Mutating an antibody Fv against an AB hydrolase-1 domain protein

The target is an AB hydrolase-1 domain-containing protein from Pseudomonadota, possibly one domain of it, whose residues appear without a prefix: MQAILVHGMGRTPLSMLLLARRLRAKGIEPALFGYSAALEGWERCRTRLRRFIEMRLSDGNFVAIGHSLGCVLIRAVAADLQIKPRACFFLAPPAVEPHVA

The starting Fv has heavy (H:) and light (L:) chains, each numbered sequentially: VH: EVQLLESGGGLVQPGGSLRLSCAASGLSFKSWESTWVRQAPGKGLEWVSGIIAYNGYTYYADSVKGRFTISRDNSKNTLYLQMNSLRAEDTAVYYCAKRYHAASGFDYWGQGTLVTVSS VL: DIQMTQSPSSLSASVGDRVTITCRSSQGISDYLAWYQQKPEKAPQSLIYAADELESGVPSRFSGSGSGTDFTLTISNLQPEDFATYYCQQSKKPPYTFGGGTKVEIK

The predicted pose of the binder on its target:
């Protein structure tokens, strides 16, 4: 079982290290995705996350875990994935998608 | 080191059958997808059939549906193509090919095995 | 089925030239597009996947671009070993159709 961890706005993959440690202690292998919507643009972030998932996984035995803006990014990518996660977990998601146009 | 080795090609009469095999070493057929691709003499590449590793779903080109069956044996690390009701237009070199991730191309290919369908 | 239209069907070029090969899909395929090189009597070799990602060991003179329906393979500074036939293939959904091929010949 793998977990794809997607951090929030203004954060780095390091912000999810404690969660990653806890997942690994339970036998779940974490993979931390890093991005900057400000530096890359939203569509680039979406493409990079899709490729990150599809280049690491050969089956659907994974979960996606997002924090804040990371939740929005996961939702934006989910429709395009060839492999669906078993579940998605959203920590502190925004009420609306902030990147609309 | 990944190697794919096709076998089972040969000369067969129209209406006949052949079974192609593709033995893999170095990597398993648990990758994202394994396929058969053919190339008629002097012609381009034609995708024939594929099998998705994680769910076992099979797919076929319209030109071979109902006549060809792709299968695998994970214990022998071998991919198969059962070809029935062969026609002259099935004459080609048959390659097996493999991709390991959903985003990758078919980055591992065998050497090909020739199938000739002729009276 | 997604049809892949590749052009030109052949071209002549000299060592050192820059050549461009195009591939168009009949439906949107995002970036699920691969490029292959095939030399006579040999199996195809993967060059590019995901429209623009070079396979390991492929020289940097090869580049790919495009998304959606229009895709391009560019070979800069053409070398003697680059004279071959090139195919595109969509990997969005089965059947994973190939383009008709482009034969690159020495002028």
């Amino acid at each position: 079982m793998q977990a794809i961890l997607v951090h929030g706005m203004g954060r780095t993959p390091l912000s999810m290290l404690l969660l990653a440690r806890r997942l690994r202690a339970k036998g779940i292998e974490p993979a931390l995705f890093g991005y900057s919507a400000a530096l890359e643009g939203w569509e680039r972030c979406r493409t990079r996350l899709r490729r990150f998932i599809e280049m690491r996984l050969s089956d659907g035995n994974f979960v996606a875990i997002g924090h804040s803006l990371g939740c929005v990014l996961i939702r934006a990518v989910a429709a395009d994935l060839q492999i669906k996660p078993r579940a998605c977990f959203f920590l502190a998601p925004p009420a609306v998608e902030p990147h609309v146009a | 080191e990944v190697q794919l080795l096709e076998s089972g090609g040969g000369l067969v009469q129209p209406g006949g059958s052949l079974r192609l095999s593709c033995a893999a070493s170095g990597l398993s057929f648990k990758s994202w997808e394994s396929t058969w691709v053919r190339q008629a003499p002097g012609k381009g590449l034609e995708w024939v059939s594929g099998i998705i590793a994680y769910n076992g779903y099979t797919y076929y080109a319209d030109s071979v549906k109902g006549r060809f069956t792709i299968s695998r044996d994970n214990s022998k690390n071998t991919l198969y193509l059962q070809m029935n009701s062969l026609r002259a237009e099935d004459t080609a070199v048959y390659y097996c090919a493999k991709r390991y991730h959903a985003a990758s191309g078919f980055d591992y290919w065998g050497q090909g095995t020739l199938v000739t369908v002729s009276s | 089925d997604i049809q892949m239209t590749q052009s030109p069907s052949s071209l002549s070029a000299s060592v050192g030239d820059r050549v461009t090969i195009t591939c168009r899909s009949s439906q949107g395929i995002s970036d699920y597009l691969a490029w292959y090189q095939q030399k006579p009597e040999k199996a195809p070799q993967s060059l590019i996947y995901a429209a623009d990602e070079l396979e390991s060991g492929v020289p940097s003179r090869f580049s790919g671009s495009g998304s959606g329906t229009d895709f391009t393979l560019t070979i800069s500074n053409l070398q003697p070993e680059d004279f071959a036939t090139y195919y595109c293939q969509q990997s969005k959904k089965p059947p994973y159709t190939f383009g008709g091929g482009t034969k690159v010949e020495i002028k």

Every structure here, and every gain, loss or lack of effect, is a computed estimate rather than a measurement.

What does H:A103R + L:D31V do? The pair is predicted to impair binding. H:A103, in CDR-H3, rests against E54 and M55, while L:D31, in CDR-L1, forms salt bridges with R50 and R51. The mutant cannot be placed reliably. Removing an acid and adding a base near these arginines may both be costly.

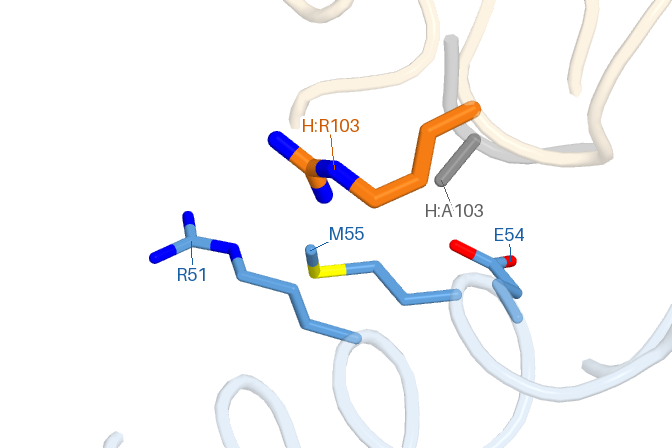
H:A103R beside R51, E54 and M55, with the old side chain gray, the new one orange and target residues blue. Throughout, dashed lines are the polar contacts of just the one model drawn; some don't hold up in repeat predictions, and the text doesn't count them.

How does H:H101Y + L:Y32H fare? It ranks lower, and its position on the target is uncertain. H:H101 lies against M55 and hydrogen-bonds to its backbone. L:Y32 hydrogen-bonds to R50 and E54 and packs against them and Q82. Both replacements keep a ring but move its polar atoms, so either could be responsible.

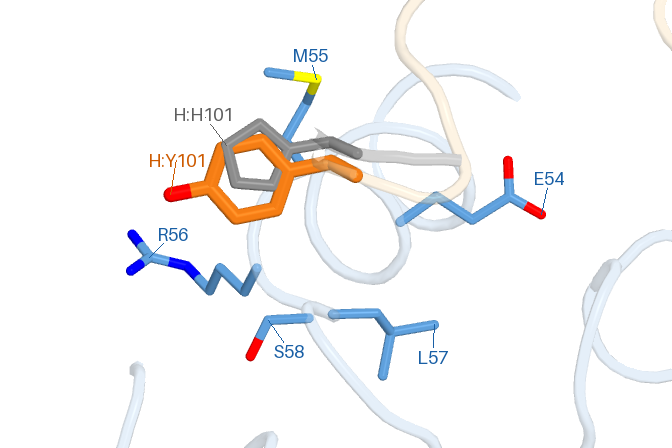
H:H101Y with target residues E54 through S58.

What about H:Y100L + L:Y32I? The modelled interface deteriorates, leaving no dependable pose. H:Y100 only grazes S58, so suspicion falls more on L:Y32, whose side-chain hydrogen bonds isoleucine cannot make, though the step does not separate the mutations.

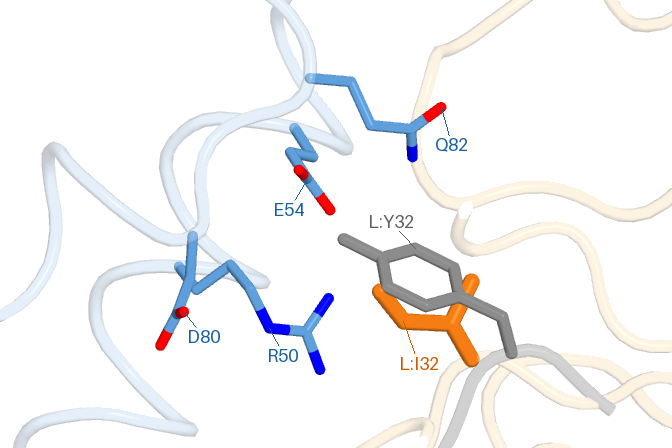
L:Y32I with R50, E54, D80 and Q82.

What happens with H:H101W alone? It is predicted to be harmful. With no trustworthy placement, the reason is an inference: the larger ring may not fit where histidine meets M55 and its backbone.

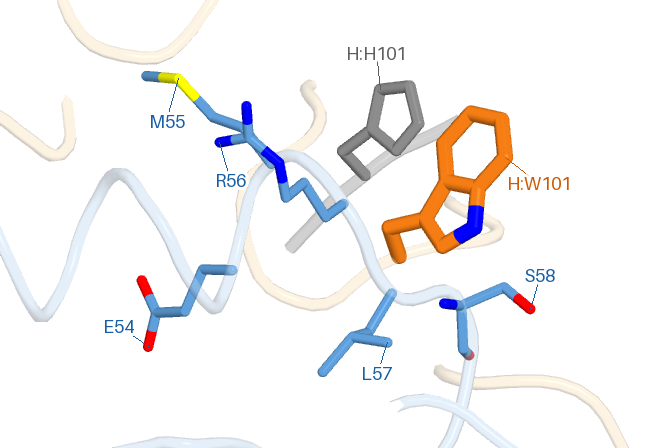
H:H101W against the target stretch from E54 to S58.

How does H:S104V + L:Y32H compare? This variant ranks lower and settles into no clear pose. H:S104 merely brushes M55. Histidine is shorter than tyrosine and may not reach R50 and E54 from L:32, although the valine could contribute too.

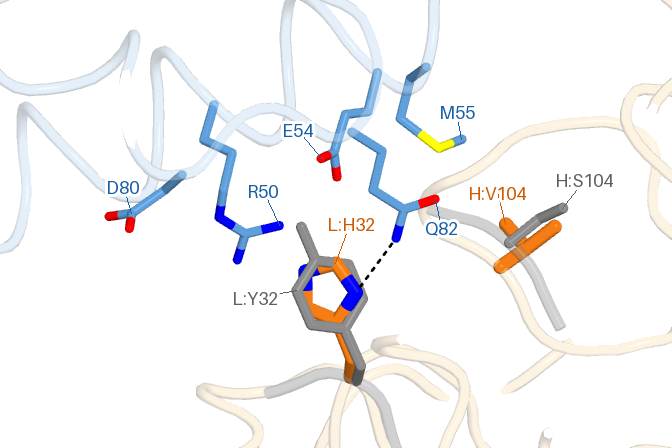
H:S104V and L:Y32H with R50, E54, M55, D80 and Q82.

What is the effect of L:Y32G? It is predicted to impair binding, and the complex becomes uncertain. Glycine offers neither a ring for packing nor a hydroxyl for hydrogen bonding, and this single mutation shows that the position matters by itself.

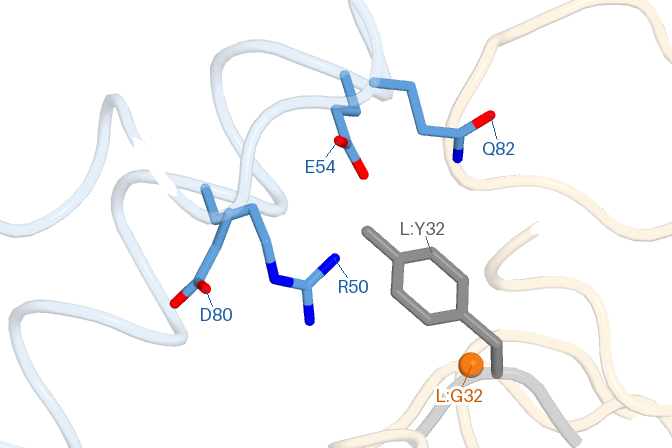
L:Y32G near R50, E54, D80 and Q82.

And L:Y32D? The design ranks lower, without a reliable binding geometry. Aspartate could in principle pair with R50, but it is short, lacks the ring and would bring negative charge near E54.

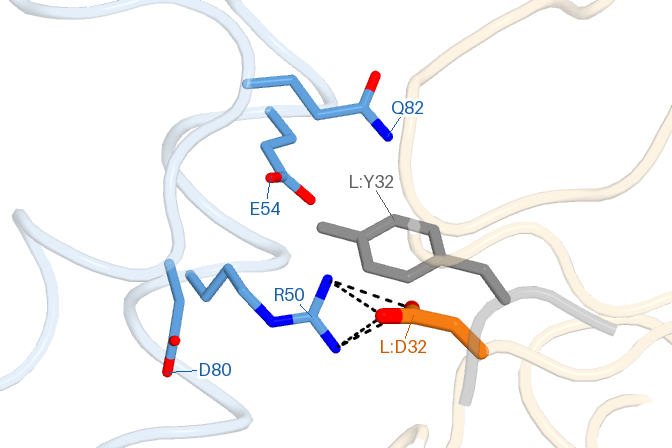
L:Y32D with R50, E54, D80 and Q82.

What comes of H:A103L + L:K92R? The modelled interface improves, and both mutations enter the best design so far. H:L103 keeps alanine's contacts with E54 and M55, reaches R51 and gains a backbone-to-backbone hydrogen bond with E54. In CDR-L3, L:R92 skims D80 and Q82, where lysine skimmed only Q82. Elsewhere, H:W32 picks up L57, H:Y54 picks up I83 and H:H101 picks up R56, while H:A102 stops packing against Q82. Leucine plausibly fills nonpolar space along the target helix, but neither mutation is tested alone.

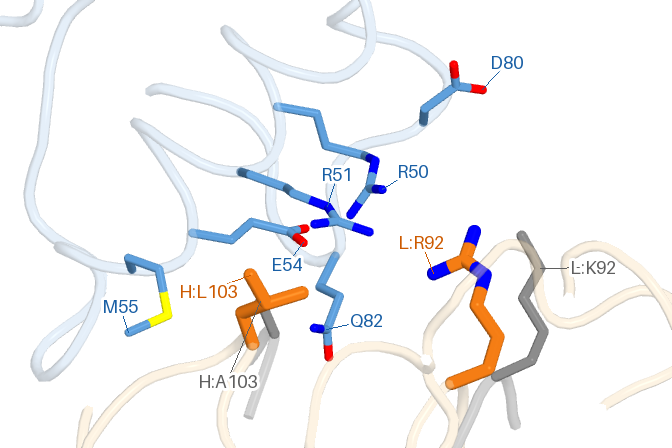
H:A103L and L:K92R with R50, R51, E54, M55, D80 and Q82.

How does H:Y100H + H:A102N perform on this new background? It ranks far lower and cannot be positioned with confidence. H:Y100 has only glancing contact with L57 and S58, whereas H:A102 nestles against E54 and L57 and uses its backbone to hydrogen-bond to them and Q82. Asparagine may crowd that close approach, though the histidine's share is unknown.

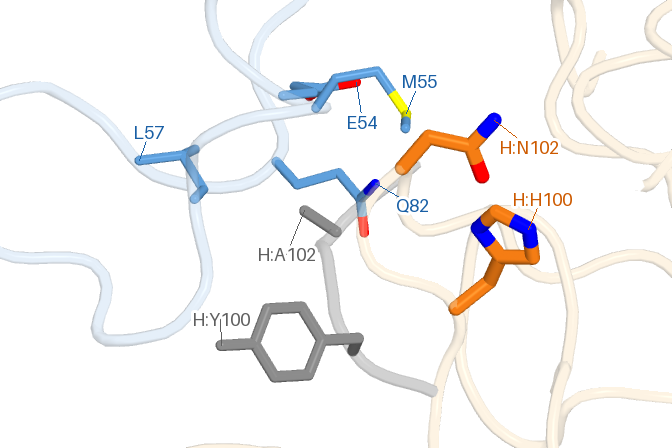
H:Y100H and H:A102N laid onto the earlier design's pose, with E54, M55, L57 and Q82.

What does H:W32Y change? It is predicted to be harmless, but brings no gain and is not kept. In CDR-H1, tryptophan covers the target loop residues L57, S58 and I83. Tyrosine retains S58 and I83 but loses L57, and H:H101 loses R56. A smaller aromatic ring seems sufficient here.

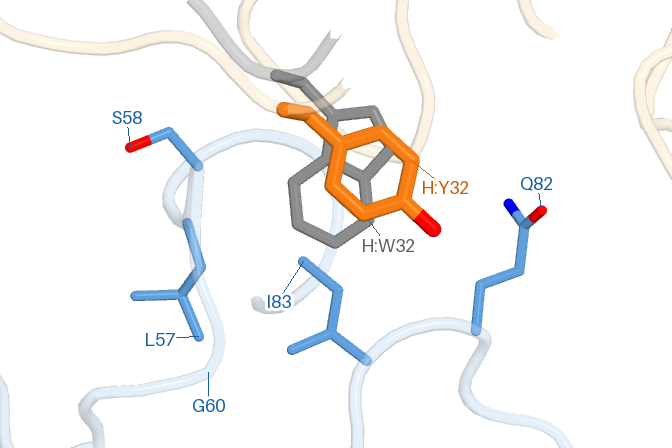
H:W32Y with L57, S58, G60, Q82 and I83.

How does L:Y32D behave alongside H:L103 and L:R92? It is predicted to be very harmful, again yielding no credible pose. Those mutations apparently cannot make up for tyrosine's hydrogen bonds to R50 and E54 and its packing against them and Q82.

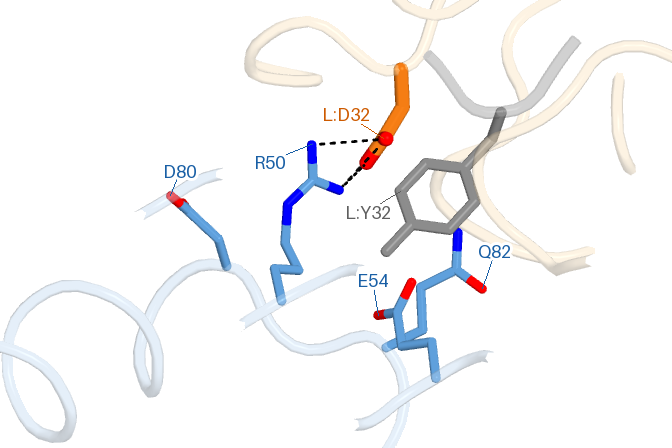
L:Y32D beside R50, E54, D80 and Q82.

What about H:Y100D + L:D31E? The modelled interface deteriorates sharply, and the Fv's placement is unresolved. Glutamate preserves the charge with which L:D31 pairs with R50 and R51, but its extra length may spoil the geometry. Equally, losing the H:Y100 ring could reshape CDR-H3, despite its scant contact with L57 and S58.

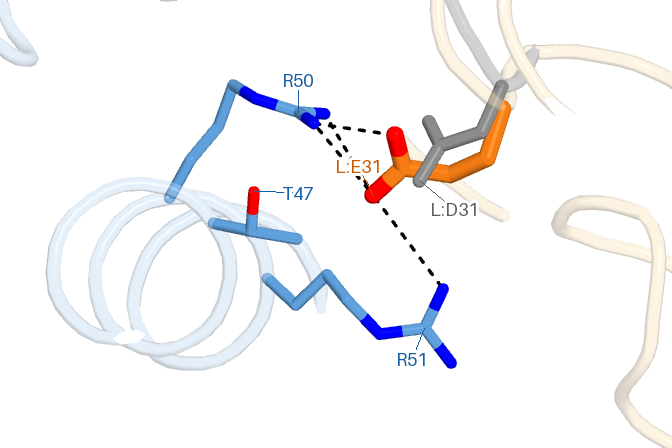
L:D31E with T47, R50 and R51.

What does L:S30I do? It is predicted to be helpful and joins the best design so far. Serine in CDR-L1 hardly reaches R50, whereas isoleucine packs against D80. L:R92 now hydrogen-bonds to the D80 backbone, and H:K30 forms a salt bridge with D59. Meanwhile, L57 loses its packing with H:W32 and its backbone hydrogen bond with H:A102. The bulkier side chain may help by seating the Fv slightly differently.

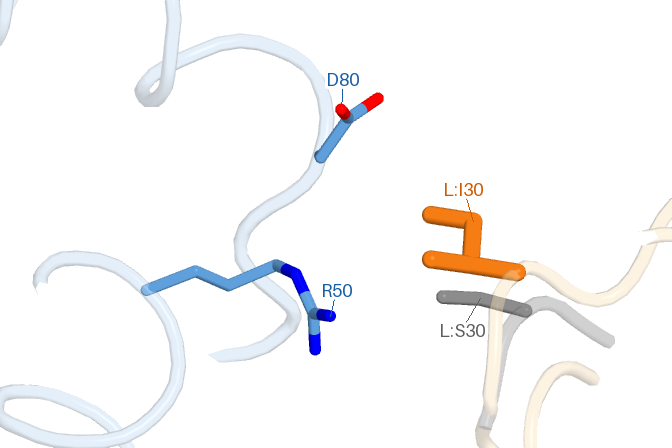
L:S30I with R50 and D80.

How does L:A50Q + L:D52M turn out? It ranks much lower. In CDR-L2, the L:A50 backbone hydrogen-bonds to R51 and L:D52 forms a salt bridge with it. Glutamine only packs against R51, and methionine finds no lasting contact. L:S91 gains a backbone hydrogen bond to Q82, but H:A102 loses its own, H:H101 stops packing against M55, and the H:K30 bridge to D59 breaks. Losing polar partners for R51 is a likely cause, though it cannot be pinned on one mutation.

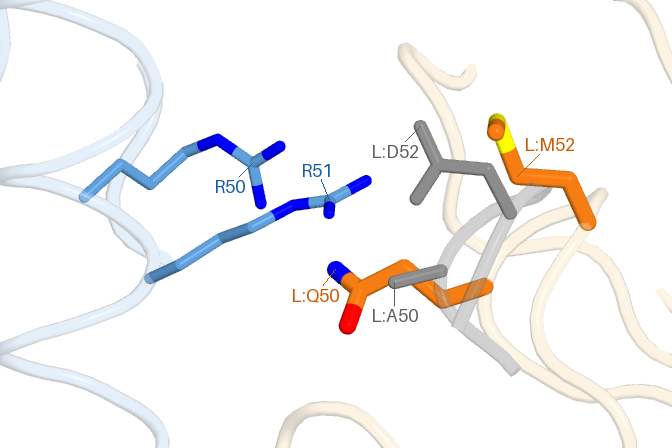
L:A50Q and L:D52M with R50 and R51.

What is the result of L:Y49E? It is predicted to improve binding and is carried forward. This framework position lies against M55 with either side chain, and L:S91 gains a backbone hydrogen bond to Q82. That bond also appeared in the previous, much poorer variant, so the contacts do not fully explain the gain. Extra negative charge may suit the R51 neighbourhood, but L:E49 makes no modelled salt bridge.

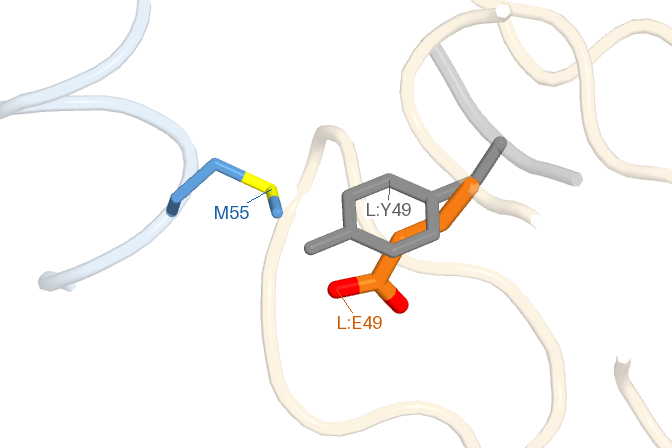
L:Y49E beside M55.

Which design is best overall? It carries H:A103L + L:S30I + L:Y49E + L:K92R and ranks far above the start, with a moderately confident predicted interface. Its sequence is: VH: EVQLLESGGGLVQPGGSLRLSCAASGLSFKSWESTWVRQAPGKGLEWVSGIIAYNGYTYYADSVKGRFTISRDNSKNTLYLQMNSLRAEDTAVYYCAKRYHALSGFDYWGQGTLVTVSS VL: DIQMTQSPSSLSASVGDRVTITCRSSQGIIDYLAWYQQKPEKAPQSLIEAADELESGVPSRFSGSGSGTDFTLTISNLQPEDFATYYCQQSRKPPYTFGGGTKVEIK

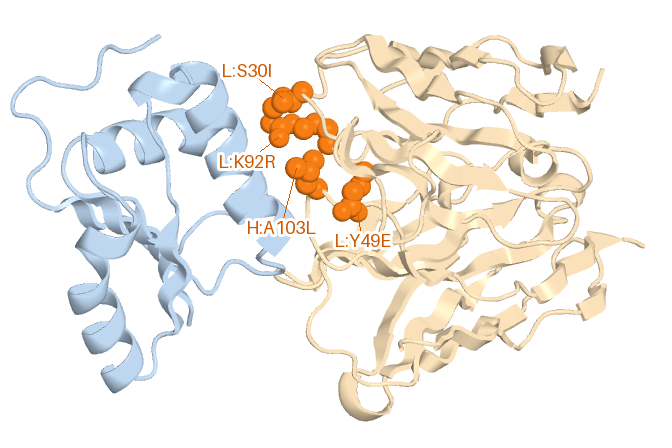
The whole final complex, with the target pale blue, the binder pale orange and side chains that differ from the start as orange spheres.

What does this target want from a binder? The predictions favor acids facing the helix arginines: L:D31 for R50 and R51, and L:D52 and L:E53 for R51, supported by the L:A50 backbone. They favor tyrosine at L:32, linking R50, E54 and Q82. In CDR-H3, they favor histidine at H:101, a small H:102 whose backbone can reach E54 and Q82, and leucine at H:103 against R51, E54 and M55. Around that core, they favor isoleucine at L:30 and arginine at L:92 by D80, glutamate at L:49, and tryptophan or tyrosine at H:32 over I83, with H:K30 and H:Y54 meeting D59.

The clearest changes to avoid, by these predictions, are shrinking L:Y32 and putting tryptophan at H:101. Replacing L:D31, L:A50, L:D52, H:Y100, H:A102 or H:S104, or placing arginine at H:103, also looks risky, though that evidence comes only from paired mutations.